The starting design is a nanobody with no settled position on its target, an AsnC-family transcriptional regulator from Litoreibacter albidus (possibly just one domain). Every structure and binding effect here is computed, not measured.

Target: MSKMVETNHPVDQMDRKILRALQLDASLSQRDLADKVGMSQSACWRRLKALRDSGVINGQTIRINPQRVGLGLTVFVMVRTKHHSSDWLRLFRQKISAIPNVIDFYRIAGEYDYMFKVMAKDMNDFDRVYQLIIAKVDLDAVTSYITMEAIADQKDLPI

Starting nanobody: QVQLVESGGGVVQAGGSLRLSCAASGSNVKFILMAWYRQAPGNVRRLVAAISYGNGKTNYEDSVRGRFTISRDNAENTVSLQMNSLKPEDTAIYYCNVFSMDLSTYLMKHSWGQGTQVTVSS

The predicted pose of the binder on its target:
């Protein structure tokens, strides 16, 4: 069955130019964006609308320097679960997703089942967050890595 | 490596009291959080109480709040659980747990005791 919506346009080289420009500066006016990528304003607008409508562009937000807002500690927490019932796993995922300090949450392959990226103000704040996390996990399989330095994060996608 | 030595378990009548103790030792580690967990027959292991090594902030499972008190002695690296007004549903294996950081690798891990049985008879 073909899609019921207008056919999503494959991402071509001109679309990639638009995306790259917006990753560098999403505040560009429609005119400045069109000039930067070398197309007419109307063509740029149509491509941009198609990228938004298809979900290739899935939002717009700002980047914040964590240190400047007092989030000075980043910890990666890895968890292996011993409990595999669908109800337990559903509640676990719901509980972890509700913790604001958990900014990335992945199910992973290998020795551990899940990995979280936790951002906190300091070790006392992390301790509070950690107590919320451990309420739903088997502690035998919890290992946490304090990051010493963020060498590169928040990088643009390589499109 | 962290070593944990637990004591204080046993058999007690409903309404009675027990005090569990756990001494933690280890070279080149920083203790972060100390806790007691319990596992009743046929159930998963659950947090009972936790205490922050640094600032002493505590957290309790709802069913024990007001009856159990967790405390620590940082000089002796000891965590205790005073259990008052014990009920048959408190019957479980109680485990000491310490969350600590290895100062040479900066990995943070939990360490477990072997467990001590608490049995509350009706």
């Amino acid at each position: 069955m073909s899609k019921m919506v207008e056919t999503n346009h494959p991402v071509d080289q001109m679309d990639r130019k638009i995306l790259r420009a917006l990753q560098l500066d999403a505040s560009l006016s429609q005119r400045d964006l069109a000039d930067k990528v070398g197309m007419s304003q109307s063509a740029c607008w149509r491509r941009l609308k198609a990228l938004r409508d298809s979900g290739v562009i899935n939002g717009q937000t700002i980047r914040i320097n964590p240190q400047r807002v007092g989030l000075g500690l980043t910890v990666f927490v890895m968890v292996r679960t011993k409990h595999h019932s669908s109800d337990w796993l559903r509640l676990f995922r719901q509980k972890i997703s509700a913790i604001p300090n958990v900014i990335d949450f992945y199910r992973i392959a290998g020795e551990y089942d899940y990995m979280f990226k936790v951002m906190a103000k300091d070790m006392n704040d992390f301790d509070r967050v950690y107590q919320l996390i451990i309420a739903k996990v088997d502690l035998d399989a919890v290992t946490s890595y304090i990051t010493m330095e963020a060498i590169a994060d928040q990088k643009d996608l390589p499109i | 490596q962290v070593q944990l030595v637990e004591s204080g378990g046993g058999v007690v009548q409903a309404g009675g009291s027990l005090r569990l103790s756990c001494a933690a030792s280890g070279s080149n580690v920083k203790f972060i959080l100390m806790a007691w967990y319990r596992q009743a027959p046929g159930n998963v292991r659950r947090l009972v109480a936790a205490i922050s090594y640094g600032n002493g902030k505590t957290n309790y499972e709802d069913s024990v709040r007001g009856r159990f008190t967790i405390s620590r002695d940082n000089a002796e690296n000891t965590v205790s659980l005073q259990m008052n007004s014990l009920k048959p549903e408190d019957t479980a294996i109680y485990y000491c747990n310490v969350f600590s950081m290895d100062l040479s690798t900066y990995l943070m891990k939990h360490s477990w005791g072997q467990g001590t049985q608490v049995t509350v008879s009706s």

Numbering is sequential along each chain, not by antibody convention. Replacements are always in the binder, and each variant is built on and compared with the running best, initially the starting design.

Q: Does Leu107Asp, in CDR3, affect binding? Leu107 has no dependable target contacts.

A: It seems to: predicted binding weakens. The binder remains unplaced, so contacts cannot explain why.

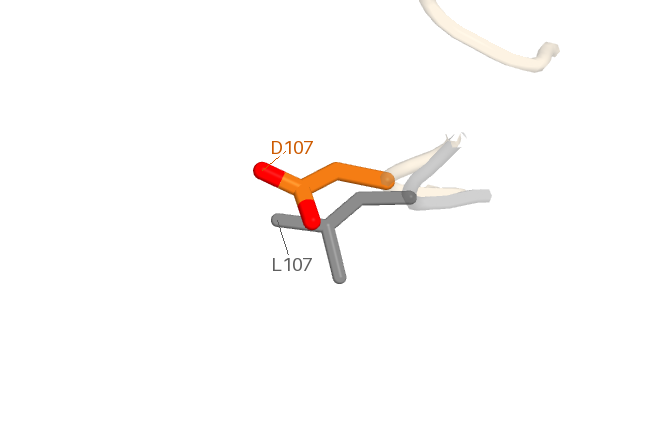
Leu107Asp, with the old binder overlaid on the new pose, old side chain gray and new orange; target residues, otherwise blue, are too distant to appear. These views use one predicted model apiece and draw its polar contacts as dashes; some don't hold up in repeat predictions, and the text doesn't count them.

Q: Should I expect Leu107Ile with Met108Phe to boost binding? Neither CDR3 position has a known partner.

A: No, expect a decline. Reshaping these hydrophobic side chains still yields no reliable placement.

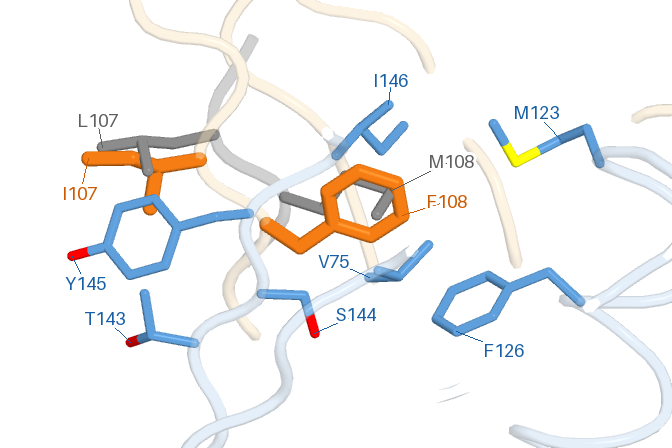
Leu107Ile and Met108Phe, with target residues including Phe126, Tyr145 and Ile146.

Q: Will Leu33Asp in CDR1 with Lys109Tyr in CDR3 improve, impair or maintain binding? Both lack established contacts.

A: The pair likely impairs it. The binder turns more negative and stays unsettled, leaving the cause unclear.

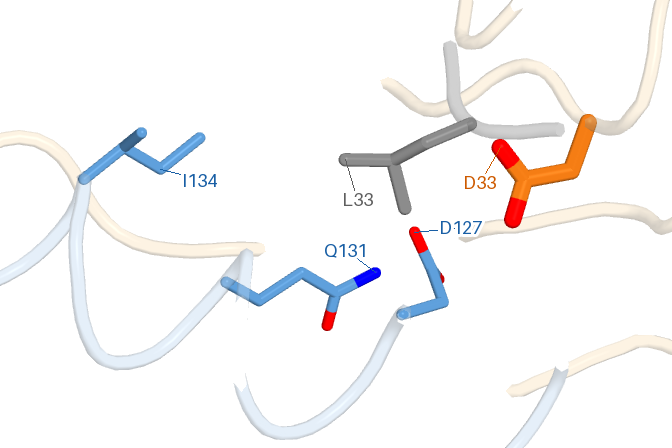
Leu33Asp, with target Asp127, Gln131 and Ile134.

Q: Does Met108Tyr alone affect binding? The methionine's surroundings are uncertain.

A: Apparently so: modelled binding weakens. This aromatic ring also fails to anchor the binder, and the starting design stays.

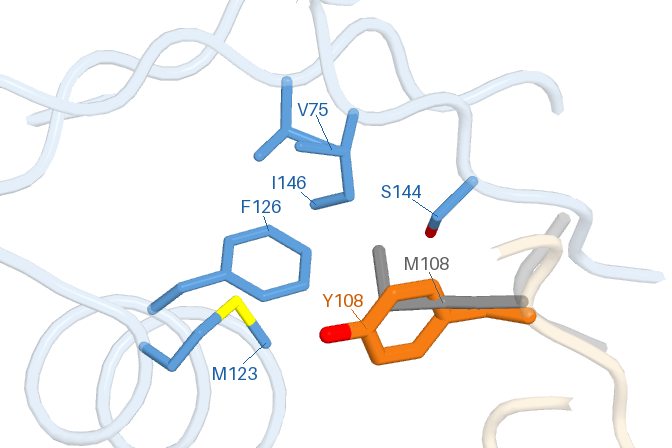
Met108Tyr, with target residues including Met123, Phe126 and Ile146.

Q: Should I expect a boost from Phe99Tyr with Lys109Arg? Neither CDR3 residue has defined contacts.

A: Yes, a large boost is likely, and this becomes the running best. The binder now settles: Tyr99 rests against target Phe126 and Tyr130 and hydrogen-bonds to Ser144, while Arg109 lies against target Thr143. Tyrosine's added hydroxyl may fix the ring in place, though the two replacements cannot be credited separately.

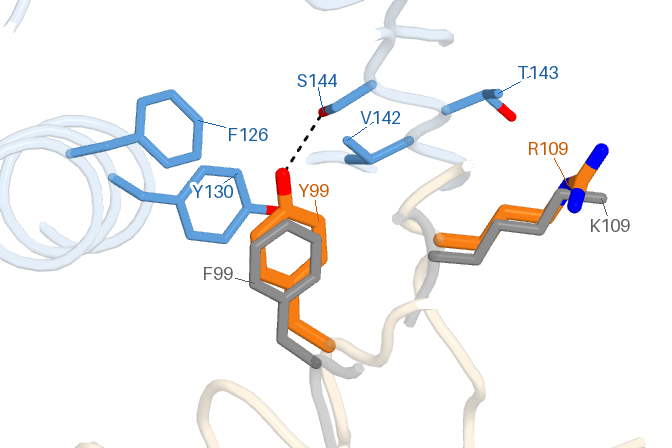
Phe99Tyr and Lys109Arg, with target Phe126, Tyr130, Val142, Thr143 and Ser144.

Q: How does binding fare with Ser52Lys and Met108His? Ser52, in CDR2, hydrogen-bonds to target Asp127. Met108 pairs backbones with target Ser144 and nestles against Ile146.

A: It likely suffers badly, and the placement becomes unreliable. Lysine may be too long for serine's spot, or histidine too polar for methionine's.

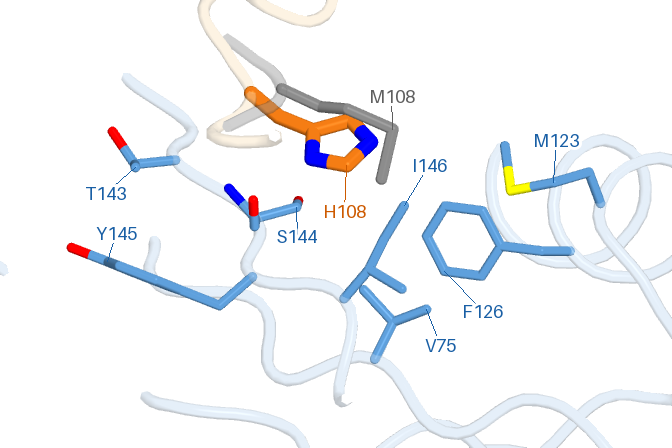
Met108His overlaid on the earlier pose, with target residues including Phe126, Ser144 and Ile146.

Q: Do Ser52Thr and Asn55Asp affect binding? Ser52 bonds to target Asp127, and nearby Asn55 grazes Asn124 and Asp127.

A: They seem to: predicted binding weakens. Thr52 only brushes target Gln131, and Asp55 holds no lasting contact. Binder Leu33 and Met108 gain contacts with Ile134 and Met123 respectively, but binder Arg45 loses its salt bridge to Asp140. The lost hydrogen bond, or repulsion between Asp55 and Asp127, could be responsible.

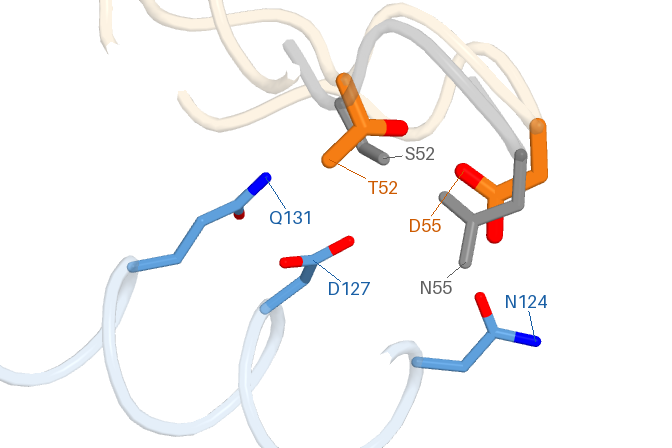
Ser52Thr and Asn55Asp, with target Asn124, Asp127 and Gln131.

Q: Should I expect Tyr99Gln to boost binding? The tyrosine meets target Phe126, Tyr130 and Ser144.

A: No, expect a steep decline. The binder loses its defined position. Glutamine can hydrogen-bond but has no ring, suggesting that aromatic packing matters here.

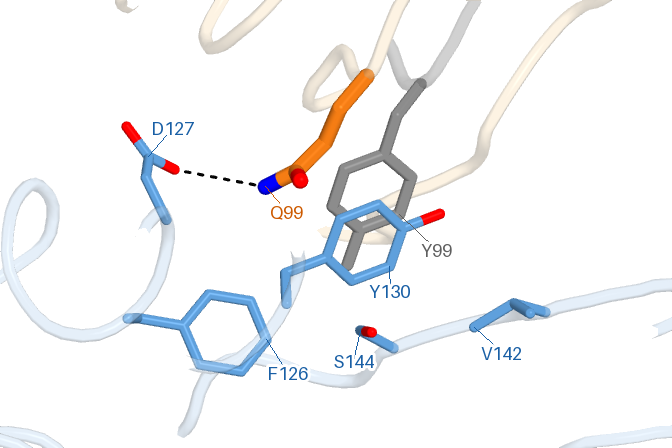
Tyr99Gln, with target residues including Phe126, Tyr130 and Ser144.

Q: What is your estimate for Ser52Leu with Asn59Glu? Ser52 bonds to target Asp127, while Asn59, also in CDR2, skims Gln131 and Ala135.

A: They likely impair binding severely, with no trustworthy placement remaining. Leucine cannot supply serine's hydrogen bond, though the added negative charge could also hurt.

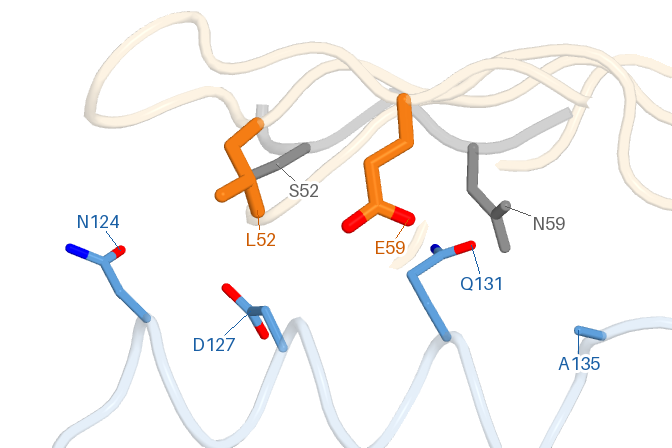
Ser52Leu and Asn59Glu, with target Asn124, Asp127, Gln131 and Ala135.

Q: Do Ser52Val and Leu107Pro change binding? Ser52 engages target Asp127, and Leu107 leans on Tyr145.

A: They appear to: computed binding weakens sharply, and the pose turns uncertain. Valine lacks the hydroxyl, and proline may distort CDR3 where it runs along the target's strand.

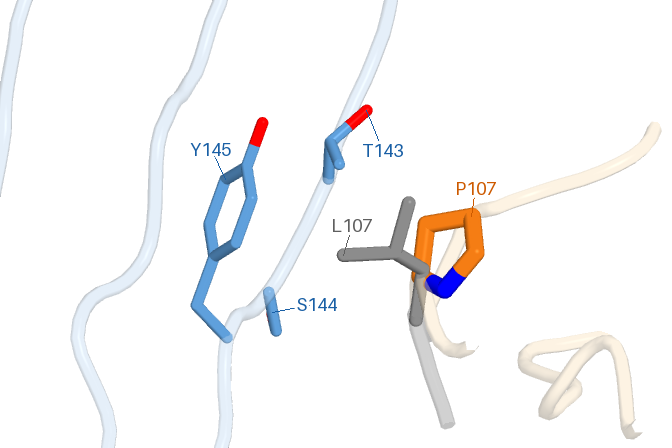
Leu107Pro overlaid on the earlier pose, with target Thr143, Ser144 and Tyr145.

Q: Should I expect a gain from Thr58Ser with Asn59Val? Both CDR2 residues lightly touch target Gln131, and Asn59 also reaches Ala135.

A: No, expect a large decline. Ser58 drops out of regular contact, while Val59 presses against Gln131. These modest shifts do not explain so large a loss.

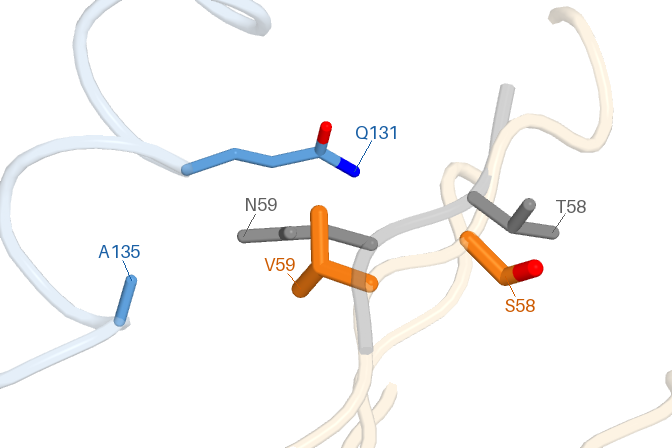
Thr58Ser and Asn59Val, with target Gln131 and Ala135.

Q: Will Tyr106Asp with Arg109Lys help, hurt or maintain binding? Tyr106, in CDR3, grazes target Ser144 and Ile146, and Arg109 contacts Thr143.

A: They likely hurt greatly, and the binder is unsettled again. Aspartate may sit poorly near hydrophobic Ile146, or lysine may not substitute for arginine's broad, flat tip.

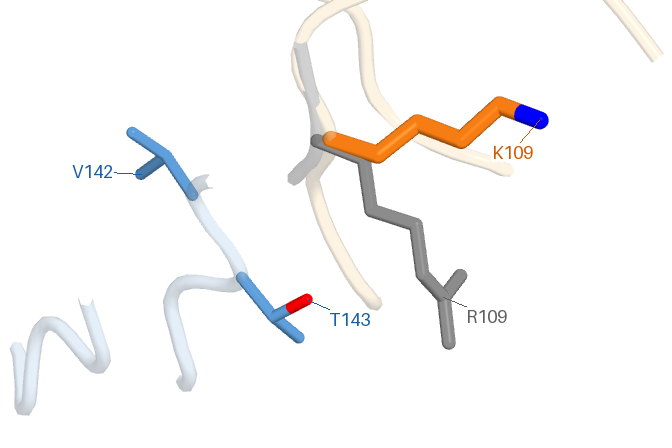
Arg109Lys overlaid on the earlier pose, with target Val142 and Thr143.

Q: Do Leu107Gln and Arg109Lys affect binding? The current residues lie against target Tyr145 and Thr143, respectively.

A: It seems so: predicted binding falls steeply, with no dependable pose. Both returns to lysine fare badly, hinting that arginine matters, but neither isolates it. Here, losing leucine's hydrophobic contact could suffice.

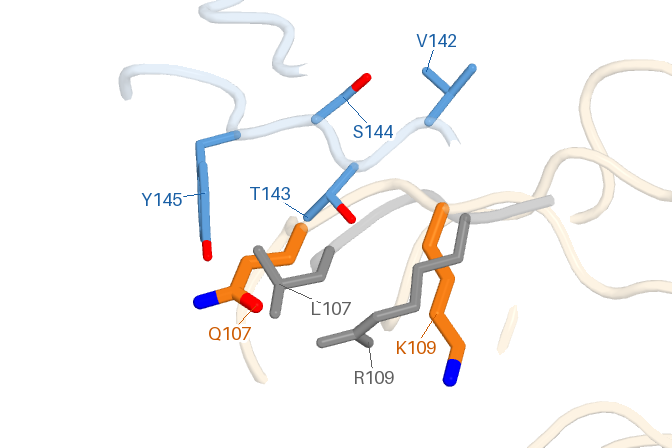
Leu107Gln and Arg109Lys, with target Val142, Thr143, Ser144 and Tyr145.

Q: Should I expect His110Met to boost binding? This CDR3 histidine touches target Tyr130 and Val142, hydrogen-bonds to Tyr130 and the Leu139 backbone, and pairs backbones with Val142.

A: Yes, a boost is likely, making this the running best. Met110 keeps the backbone pairing and fits against Ala141 and Val142. Binder Leu33 gains contact with Tyr130, while Arg109 leaves Thr143. A flexible, nonpolar side chain apparently suits this hydrophobic patch well enough to outweigh histidine's hydrogen bonds.

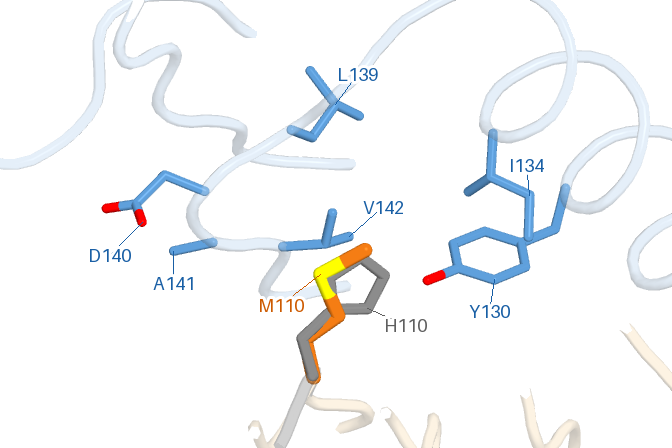
His110Met, with target residues including Tyr130, Leu139, Ala141 and Val142.

Q: How does binding respond to Leu33Ile with Lys57Arg? Leu33 rests on target Tyr130 and Gln131, and Lys57, in CDR2, only brushes Gln131.

A: It likely improves, and both replacements are kept. Ile33 sits against Asp127 and Tyr130. Arg57 forms a salt bridge with Asp127, lies along Arg128 and Gln131, and hydrogen-bonds to the Asn124 backbone and, through its own backbone, to Gln131. Binder Ser52 and Asn55 gain hydrogen bonds to Gln131 and Asn124 respectively. Arginine's ability to bond in several directions plausibly helps, though isoleucine may contribute too.

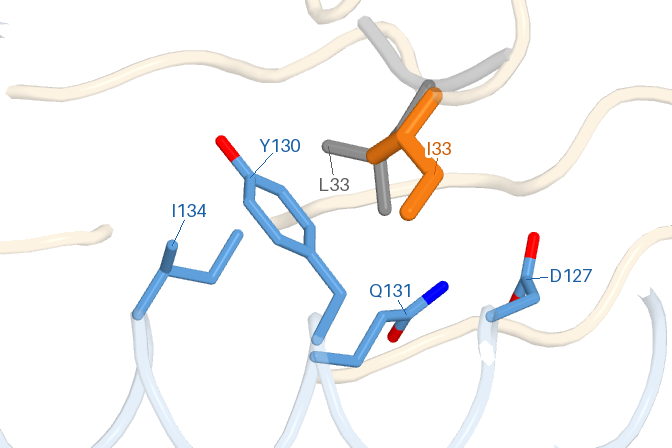
Leu33Ile, with target Asp127, Tyr130, Gln131 and Ile134.

That variant is the overall best, carrying Leu33Ile, Lys57Arg, Phe99Tyr, Lys109Arg and His110Met. It has a well-defined modelled interface and is predicted to bind far better than the start.

Final nanobody: QVQLVESGGGVVQAGGSLRLSCAASGSNVKFIIMAWYRQAPGNVRRLVAAISYGNGRTNYEDSVRGRFTISRDNAENTVSLQMNSLKPEDTAIYYCNVYSMDLSTYLMRMSWGQGTQVTVSS

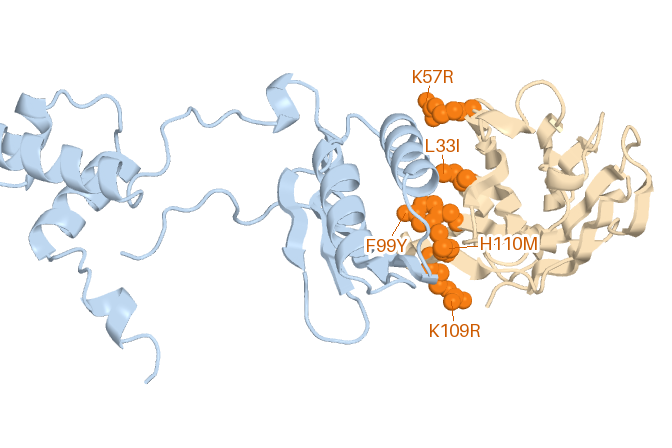
The final complex, target pale blue and binder pale orange, with side chains that differ from the start as orange spheres.

So what does this target want? The predictions favor a binder that covers the helix from Met123 to Ala135 and the strand from Asp140 to Ile146.

Along the strand, they favor CDR3 backbone pairing with Val142 and Ser144, with hydrophobic side chains at binder positions 107, 108 and 110. Tyr99 links strand and helix, and losing its ring is costly. Arginine is the safer choice at 109, although its Thr143 contact does not persist.

On the helix, they favor hydrophobic Ile33 against target Tyr130, and polar CDR2 residues around target Asn124, Asp127 and Gln131: small Ser52, neutral Asn55 and positive Arg57. The framework contributes too, with binder Leu47 against Ile134 and Ala135, Arg45 salt-bridged to Asp138, and Trp112 bonded to the Asp140 backbone.

The predictions discourage larger residues at 52, acids near target Asp127, and polar residues or proline at 107, though these warnings rest mostly on paired replacements.